# Substitutions in a minibinder against bacterial HU-beta

The target is the bacterial DNA-binding protein HU-beta.

Target sequence: MNKAELIEAIADAANLTKADAGRALDAVIDAITDALKKGDTVSLVGFGSFAVKERAERQGRNPQTGDSITIKAAKIPSFKCGKALKDAVN

Starting binder sequence: PSRRETLLIALIMAAIAKQVLERFAEENGIDDDEVREEIRSADRLVRALKRKLRRVEAEEEEEEEQ

Modelled complex:
């Protein structure tokens, strides 16, 4: 599902114009992304939660050469699906 | 809400989750396999919900035509 399809789905579900749905979508994405940049979590009860975990730098091995490599530290954004969403899929 | 409406809301929320993960990775310049897997996992959820919504919509159309 691309952004245009998502805007149409929101407009239909909320009885909004596509313009209003587009602005609402952008605001939601910006708000959640900004919260994650600050290290906060965003929890949507019944749906799921957004979080960022930090992966520390560590040593690994190149599987092709066997040489030691450095696995760089990173911030890993994640979404954890809640029960209601899991149930909706099944 | 109806079965269709419930699934549509779930689909919208899953699609937002995918776009948030994509936006975060893009804005922070993240090129990482673990992050790509998070995005793929969200994409699989979106596709599963879209398939289920299409089935429910087809079932409701059949009931209305009786």
């Amino acid at each position: 599902m691309n952004k245009a399809e998502l805007i149409e789905a929101i407009a239909d579900a909320a009885n909004l114009t596509k313009a209003d749905a587009g602005r609402a979508l952008d605001a939601v994405i910006d708000a959640i992304t900004d919260a994650l940049k600050k290290g906060d979590t965003v929890s949507l009860v019944g749906f799921g939660s957004f979080a960022v975990k930090e992966r520390a730098e560590r040593q690994g091995r190149n599987p092709q050469t066997g040489d030691s490599i450095t696995i760089k530290a990173a911030k890993i954004p994640s979404f954890k699906c809640g029960k209601a969403l899991k149930d909706a899929v099944n | 809400p109806s079965r269709r409406e419930t699934l549509l809301i779930a689909l919208i929320m899953a699609a937002i989750a995918k776009q948030v993960l994509e936006r975060f990775a893009e804005e922070n310049g993240i090129d990482d396999d673990e992050v790509r897997e998070e995005i793929r996992s969200a994409d699989r959820l979106v596709r599963a919900l879209k398939r289920k919504l299409r089935r429910v919509e087809a079932e409701e159309e059949e009931e209305e035509e009786q």

All structures and effects described here come from computation, and none from experiment.

## Step 1: phenylalanine 24 to tyrosine, lysine 52 to arginine

The starting binder is the first reference. Its Phe24, in the first helix, rests against the target's Thr33, Leu36, Lys37, Val52 and Pro77. Its Lys52, in the second helix, touches target Val89 and hydrogen-bonds to the backbone of Ala88 and Asn90.

The substitutions are predicted to be tolerated but bring no gain, so the reference stays. Tyr24 keeps every partner except Thr33, and Arg52 bonds to the backbone of Val89 and Asn90. Preserving the ring and the charge probably preserves their roles.

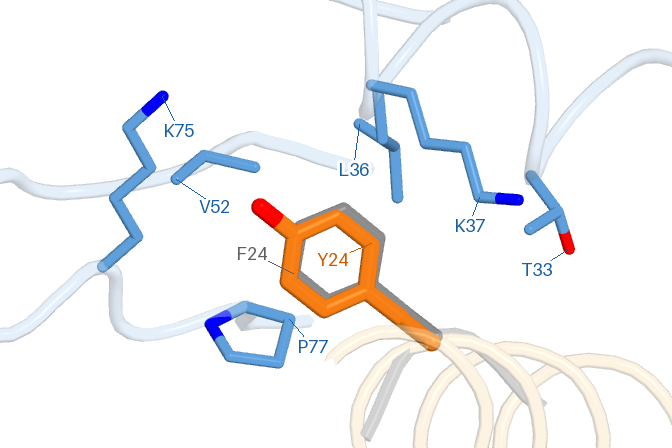
Phenylalanine 24 to tyrosine, with the old side chain gray, the new one orange and target residues, including Thr33, Leu36 and Pro77, blue. Dashes in these pictures mark polar contacts in a single prediction; some don't hold up in repeat predictions, and the text doesn't count them.

## Step 2: leucine 11 to phenylalanine, alanine 14 to glycine, alanine 15 to valine

In the binder's first helix, Leu11 touches target Met1, Ala15 touches target Leu6, and Ala14 has no lasting partner.

Computed binding goes down, and the variant is dropped. Phe11 keeps Met1 and Val15 reaches both Met1 and Leu6, but binder Ile12 loses target Ala9. Crowding may be responsible, or a weaker helix, since glycine and valine favor helices less than alanine does.

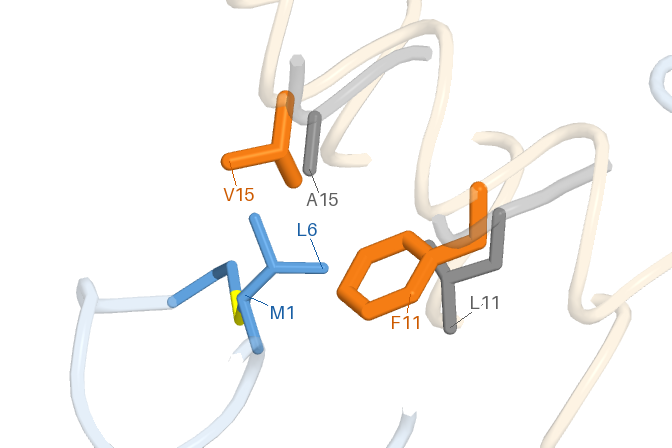
Alanine 15 to valine and leucine 11 to phenylalanine, beside target Met1 and Leu6.

## Step 3: alanine 17 to tyrosine, valine 35 to aspartate

Binder Ala17 sits against the target's Phe50 and Phe79, while Val35, in the second helix, meets target Ile76 and Pro77.

This pair is predicted to be severely damaging and is discarded. No reliable bound structure emerges, so the new contacts are unknown. Tyrosine may be too large for alanine's space, and aspartate may put a charge against a nonpolar surface.

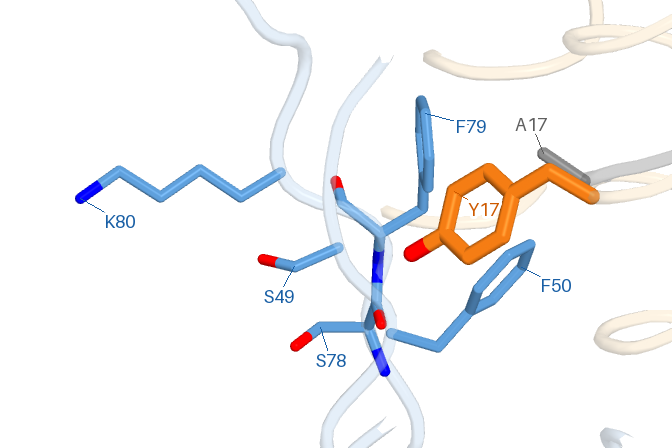
Alanine 17 to tyrosine, overlaid on the earlier design's pose near target Phe50 and Phe79.

## Step 4: alanine 17 to arginine, arginine 23 to phenylalanine, glutamate 27 to lysine

Binder Ala17 faces the same two target rings. Arg23 lies against target Ile29 and Thr33, near Lys3, and forms a salt bridge with Asp30. Glu27 forms another with target Lys37.

Computed binding falls sharply, leaving the reference in place. The binder again cannot be positioned with confidence. Plausible causes are a bulky charge among aromatic rings, the removal of both bridges, and repulsion between two lysines.

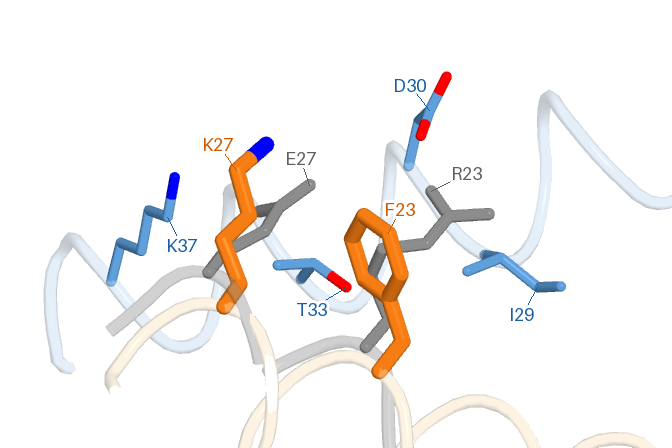
Arginine 23 to phenylalanine and glutamate 27 to lysine, with target Ile29, Asp30, Thr33 and Lys37.

## Step 5: isoleucine 16 to threonine, leucine 45 to isoleucine

Binder Ile16 contacts target Leu25, and Leu45, in the second helix, contacts target Leu85 and Val89.

The variant matches the reference in silico and is not adopted. Thr16 still reaches Leu25, Ile45 trades Val89 for Cys81, and binder Ala15 picks up target Met1. Comparable packing seems to survive at both sites.

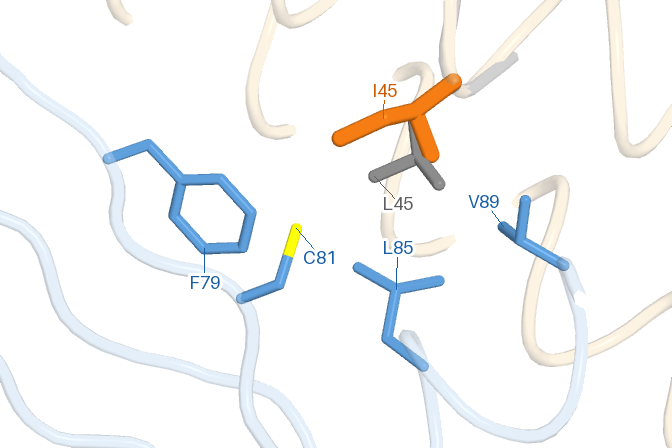
Leucine 45 to isoleucine, among target Phe79, Cys81, Leu85 and Val89.

## Step 6: leucine 8 to arginine, glutamine 19 to leucine, asparagine 28 to glutamate

Along the binder's first helix, Leu8 meets target Ala13, Gln19 meets Ile29, and Asn28 only grazes Lys37.

Computed binding goes up, and this variant becomes the reference. Arg8 has no stable partner, Leu19 offers Ile29 a fully nonpolar side chain, and Glu28 lies against Lys37 while forming a salt bridge with target Lys75. Better hydrophobic matching and the new charge pair could both contribute.

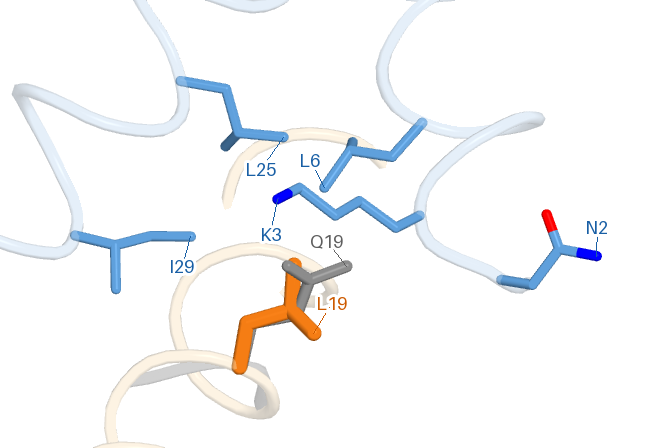
Glutamine 19 to leucine, near target Lys3, Leu6, Leu25 and Ile29.

## Step 7: leucine 21 to histidine, glutamate 34 to glutamine

Binder Leu21 covers Pro77 and Ser78 on a target strand. Glu34, in the second helix, touches target Ile76 and pairs with Lys53 and Arg55.

The variant underperforms in silico and is set aside. His21 adds Phe79 and a hydrogen bond to the Pro77 backbone. Gln34 keeps Ile76, but a hydrogen bond to Arg55 replaces its salt bridges. The lost charge, or a polar ring in leucine's place, may outweigh the additions.

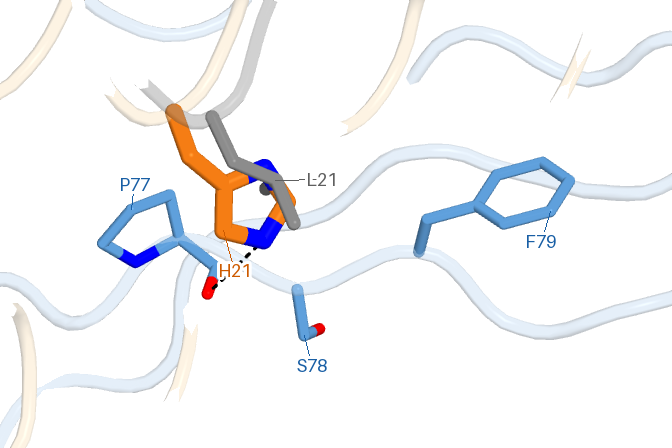
Leucine 21 to histidine, against target Pro77, Ser78 and Phe79.

## Step 8: phenylalanine 24 to leucine, glutamate 27 to leucine

Binder Phe24 spans target Thr33, Leu36, Lys37, Val52, Lys75 and Pro77. Glu27 pairs with target Lys37, though it also lies near the target's acidic Asp34.

The substitutions are predicted to be damaging and are not kept. Leu24 falls short of Val52 and Lys75, and Leu27 finds no lasting contact. The missing salt bridge is a plausible cause, perhaps compounded by reduced packing.

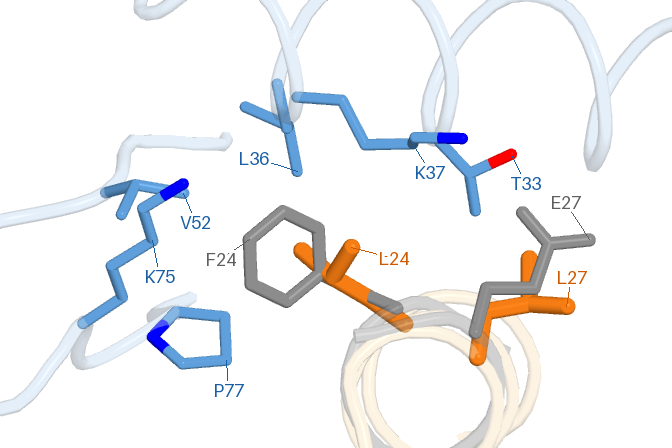
Phenylalanine 24 to leucine and glutamate 27 to leucine, with target Leu36, Lys37, Val52 and Lys75.

## Step 9: leucine 21 to valine, glutamate 38 to serine

Binder Leu21 lies on target Pro77 and Ser78, and Glu38 reaches Ser78 from the second helix.

Computed binding declines, so the reference holds. Val21 retains only Pro77, which Ser38 merely brushes. Both side chains are shorter, and leaving Ser78 uncovered may account for the drop.

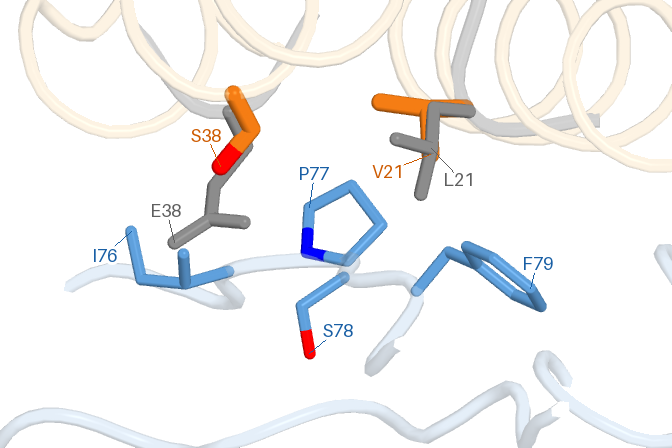
Leucine 21 to valine and glutamate 38 to serine, along target Ile76 to Phe79.

## Step 10: leucine 21 to methionine, aspartate 32 to methionine

Binder Leu21 contacts target Pro77 and Ser78. Asp32, in the loop between the binder's helices, forms a salt bridge with target Arg55.

In silico, the pair underperforms and is rejected. Met21 keeps leucine's partners, but Met32 has none that persist. Binder Glu34 also loses Ile76 and Lys53, the latter now pairing with Glu38. Removing the loop's acid probably unsettles this charged network, although methionine's flexibility at 21 could also cost something.

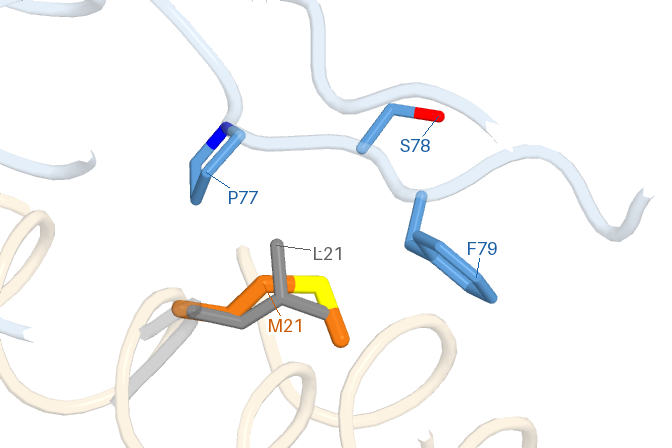
Leucine 21 to methionine, beside target Pro77, Ser78 and Phe79.

## Step 11: phenylalanine 24 to tryptophan, isoleucine 30 to valine, leucine 45 to isoleucine

Binder Phe24 occupies its site between target Thr33 and Pro77, the loop residue Ile30 skims target Lys75, and Leu45 meets target Cys81 and Leu85.

Computed binding goes down, and none of these is carried forward. Trp24 loses Thr33, Val30 has no steady partner, and Ile45 keeps only Cys81. Binder Arg23 and Glu27 also lose packing, suggesting that the larger ring disturbs its neighbors, though its effect is not isolated.

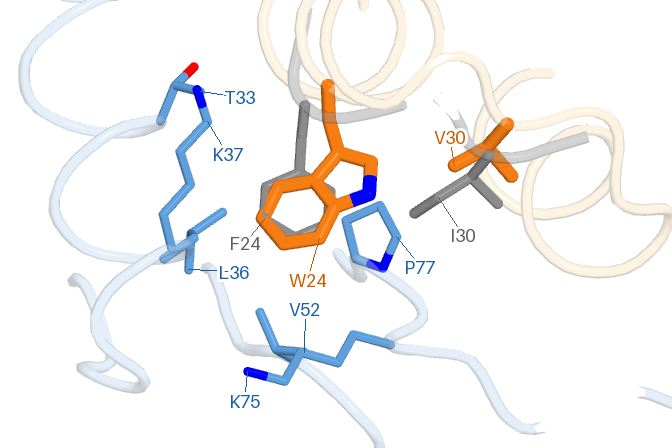
Phenylalanine 24 to tryptophan and isoleucine 30 to valine, with target Thr33, Lys37, Lys75 and Pro77.

## Step 12: alanine 10 to leucine, valine 35 to alanine

Binder Ala10 barely reaches Leu85 and Ala88 on a target helix, while Val35 rests on target Ile76 and Pro77.

The combination is predicted to be advantageous and becomes the reference. Leu10 settles against Ala84 and Leu85, apparently filling nonpolar space. Ala35 only brushes valine's former partners, but binder Asp32 gains target Ala74 and Ile76, so the smaller residue may let the loop approach more closely.

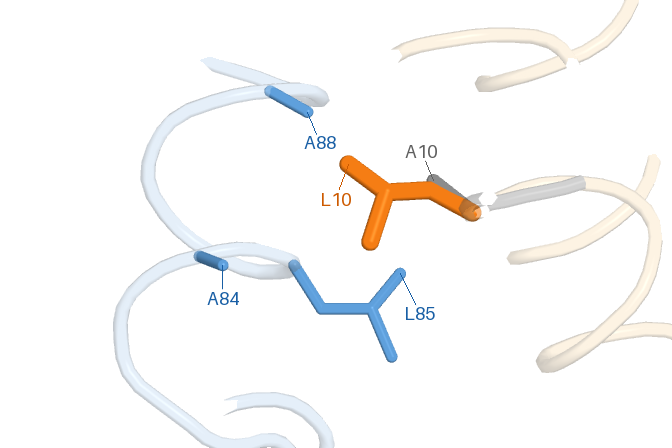
Alanine 10 to leucine, near target Ala84, Leu85 and Ala88.

## Step 13: leucine 21 to phenylalanine, valine 46 to asparagine

Binder Leu21 sits on target Pro77 and Ser78, and Val46, in the second helix, makes slight contact with target Met1.

A large loss of computed binding rules this variant out. Phe21 adds Phe50 and Phe79, and Asn46 hydrogen-bonds to the Met1 backbone, yet binder Leu10, Asp32 and Glu38 each lose a contact. The ring may wedge the surfaces apart, or asparagine may weaken its helix. New contacts alone do not ensure a better prediction.

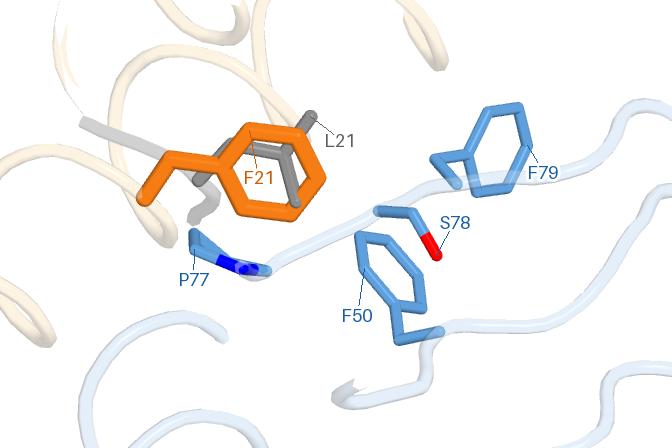
Leucine 21 to phenylalanine, among target Phe50, Pro77, Ser78 and Phe79.

## Step 14: phenylalanine 24 to tyrosine, glutamate 34 to aspartate

Binder Phe24 contacts target Thr33, Leu36, Lys37, Val52 and Pro77. Glu34 touches target Ile76 and bridges to Lys53 and Arg55.

Computed binding is essentially unchanged, and so the reference stays. Tyr24 again gives up only Thr33, while Asp34 retains Arg55 and Ile76. Binder Glu28 loses its salt bridge, and Glu38 gains a hydrogen bond to target Ser78. An acid that still reaches Arg55 seems sufficient at 34.

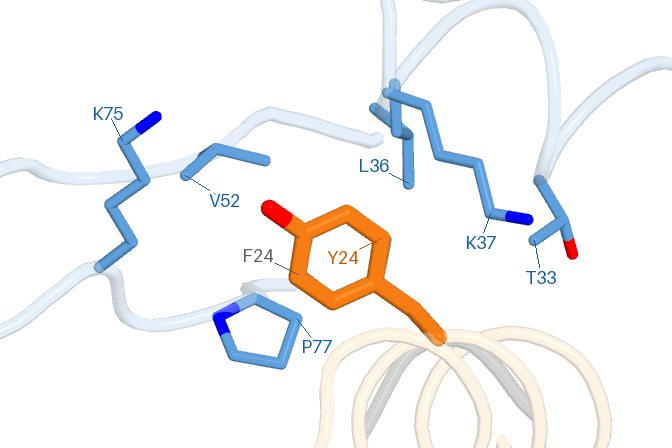
Phenylalanine 24 to tyrosine, with target Thr33, Leu36, Val52 and Pro77.

## Step 15: isoleucine 9 to asparagine, arginine 23 to methionine, phenylalanine 24 to leucine

Binder Ile9 has no regular target partner. Arg23 touches target Ile29 and Thr33 and pairs with Asp30, but lies near the like-charged Lys3. Phe24 has the same partners as in the previous step.

All three together are predicted to be tolerated, without displacing the reference. Asn9 remains uninvolved, Met23 keeps only Ile29, and Leu24 loses Val52. Relief of repulsion, along with new packing by binder Arg8, Ile16 and Leu19, may compensate. Leucine's acceptance here points toward position 27 as the problem in step 8.

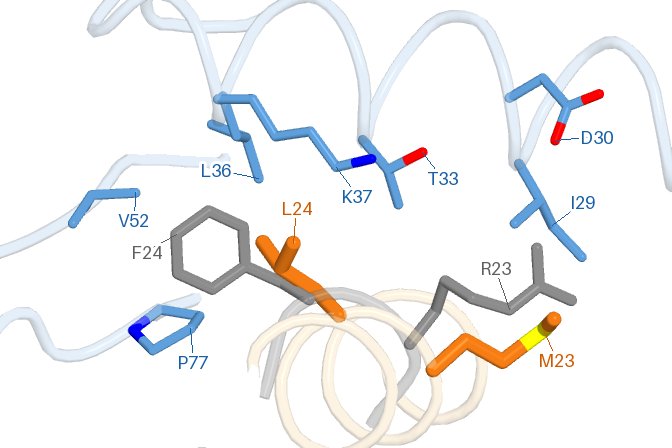
Phenylalanine 24 to leucine and arginine 23 to methionine, with target Ile29, Asp30, Thr33 and Val52.

## Step 16: glutamate 28 to glutamine, alanine 35 to arginine

Binder Glu28 touches target Lys37 and pairs with Lys75, while Ala35 lightly contacts target Ile76 and Pro77.

The variant underperforms badly in silico and is abandoned. Both new residues hydrogen-bond to the Lys75 backbone, but the salt bridge is gone, and Arg35 lies against Ile76 close to target Arg55. A bulky positive residue probably suits this basic patch poorly.

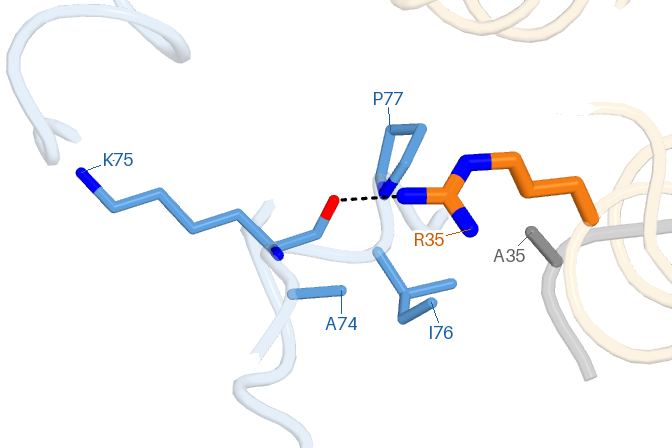
Alanine 35 to arginine, alongside target Ala74, Lys75, Ile76 and Pro77.

## Step 17: glutamate 27 to aspartate, glutamate 34 to aspartate

Binder Glu27 pairs with target Lys37, and Glu34 pairs with Lys53 and Arg55 while touching Ile76.

Shortening both acids leaves computed binding level, and the reference is retained. Asp27 holds Lys37, and Asp34 loses only Lys53. Charge appears to matter more than length at these positions.

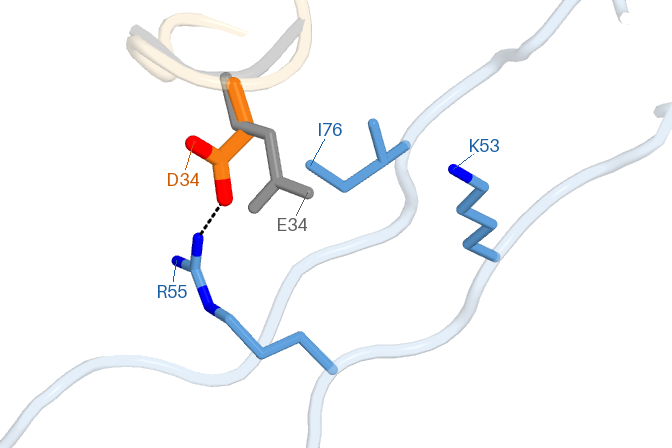
Glutamate 34 to aspartate, near target Lys53, Arg55 and Ile76.

## Step 18: glutamate 28 to arginine, aspartate 32 to valine

Binder Glu28 touches target Lys37 and bridges to Lys75. Asp32 bridges to target Arg55 and lies against Ala74 and Ile76.

These substitutions are predicted to be damaging and are left behind. Arg28 brings a like charge near Lys75, and Val32 scarcely reaches Arg55 or Ile76. Losing both salt bridges and adding repulsion is the likely explanation.

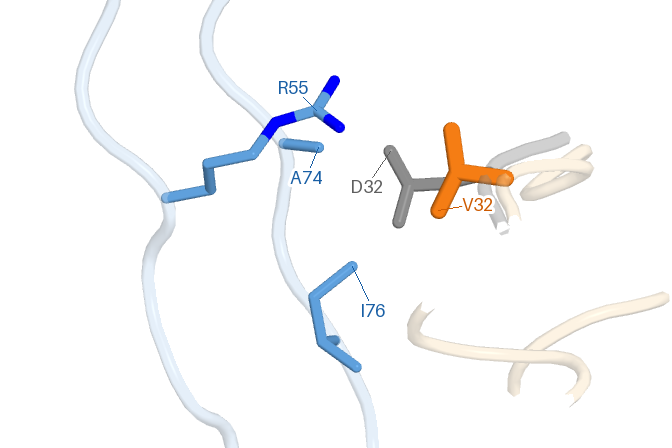
Aspartate 32 to valine, with target Arg55, Ala74 and Ile76.

## Step 19: alanine 14 to serine, glutamate 27 to aspartate

Binder Ala14 just grazes target Phe47, and Glu27 packs and pairs with target Lys37.

The variant outperforms the reference in silico and replaces it. Ser14 makes fuller contact with Phe47, and Asp27 keeps Lys37. Binder Ala17 also gains Phe47, and Leu45 gains target Phe79. Since Asp27 brought no gain in step 17, snugger packing around Ser14 is the likelier cause, although serine is never tested alone.

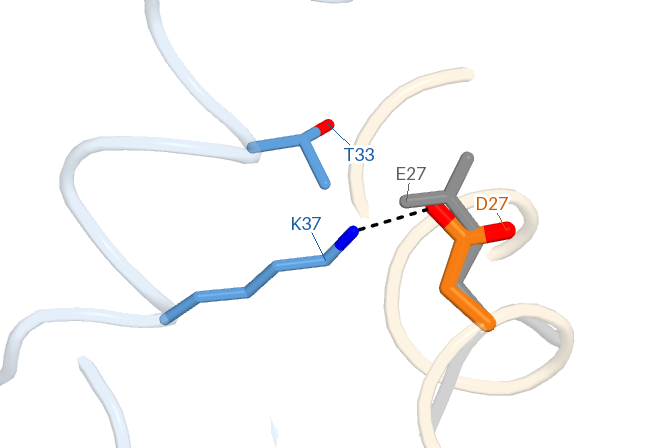
Glutamate 27 to aspartate, beside target Thr33 and Lys37.

## The resulting design

The best design combines the substitutions of steps 6, 12 and 19. Its computed binding is far better than that of the starting binder, and its interface is modelled with confidence.

Final sequence: PSRRETLRILLIMSAIAKLVLERFAEDEGIDDDEAREEIRSADRLVRALKRKLRRVEAEEEEEEEQ

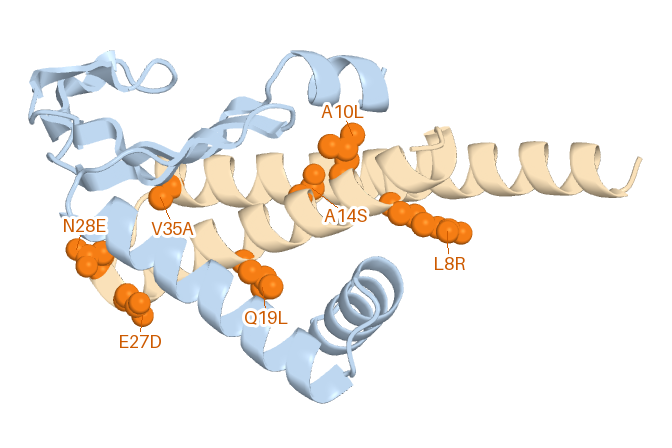
The final complex, with the target pale blue, the binder pale orange and side chains that differ from the start as orange spheres.

## What HU-beta wants from a binder

The predictions favor a largely nonpolar first helix. Binder Leu10 meets target Leu85, Ile12 and Ile16 meet Leu6 and Leu25, Met13 meets Leu44 and Phe47, and Leu19 and Val20 cover Ile29. Small residues at 14 and 17 fit against the target's phenylalanines. Leucine is preferred at 21, where every variant with a replacement fares worse, though each also carries another substitution. Position 24 accepts phenylalanine, tyrosine or leucine. From the second helix, Leu45 and Leu49 add packing around target Leu85.

Around the binder's loop, the predictions favor acids: position 27 for target Lys37, 28 for Lys75, 32 for Arg55, and 34 for Arg55 and Lys53. Either acid serves at 27 and 34. Alanine suits 35, and the long Glu38 reaches target Ser78.

The models argue against bulky residues at 17, aromatic rings at 21, tryptophan at 24 and either charge at 35. They also disfavor neutralizing or reversing the acids that face the target's basic residues.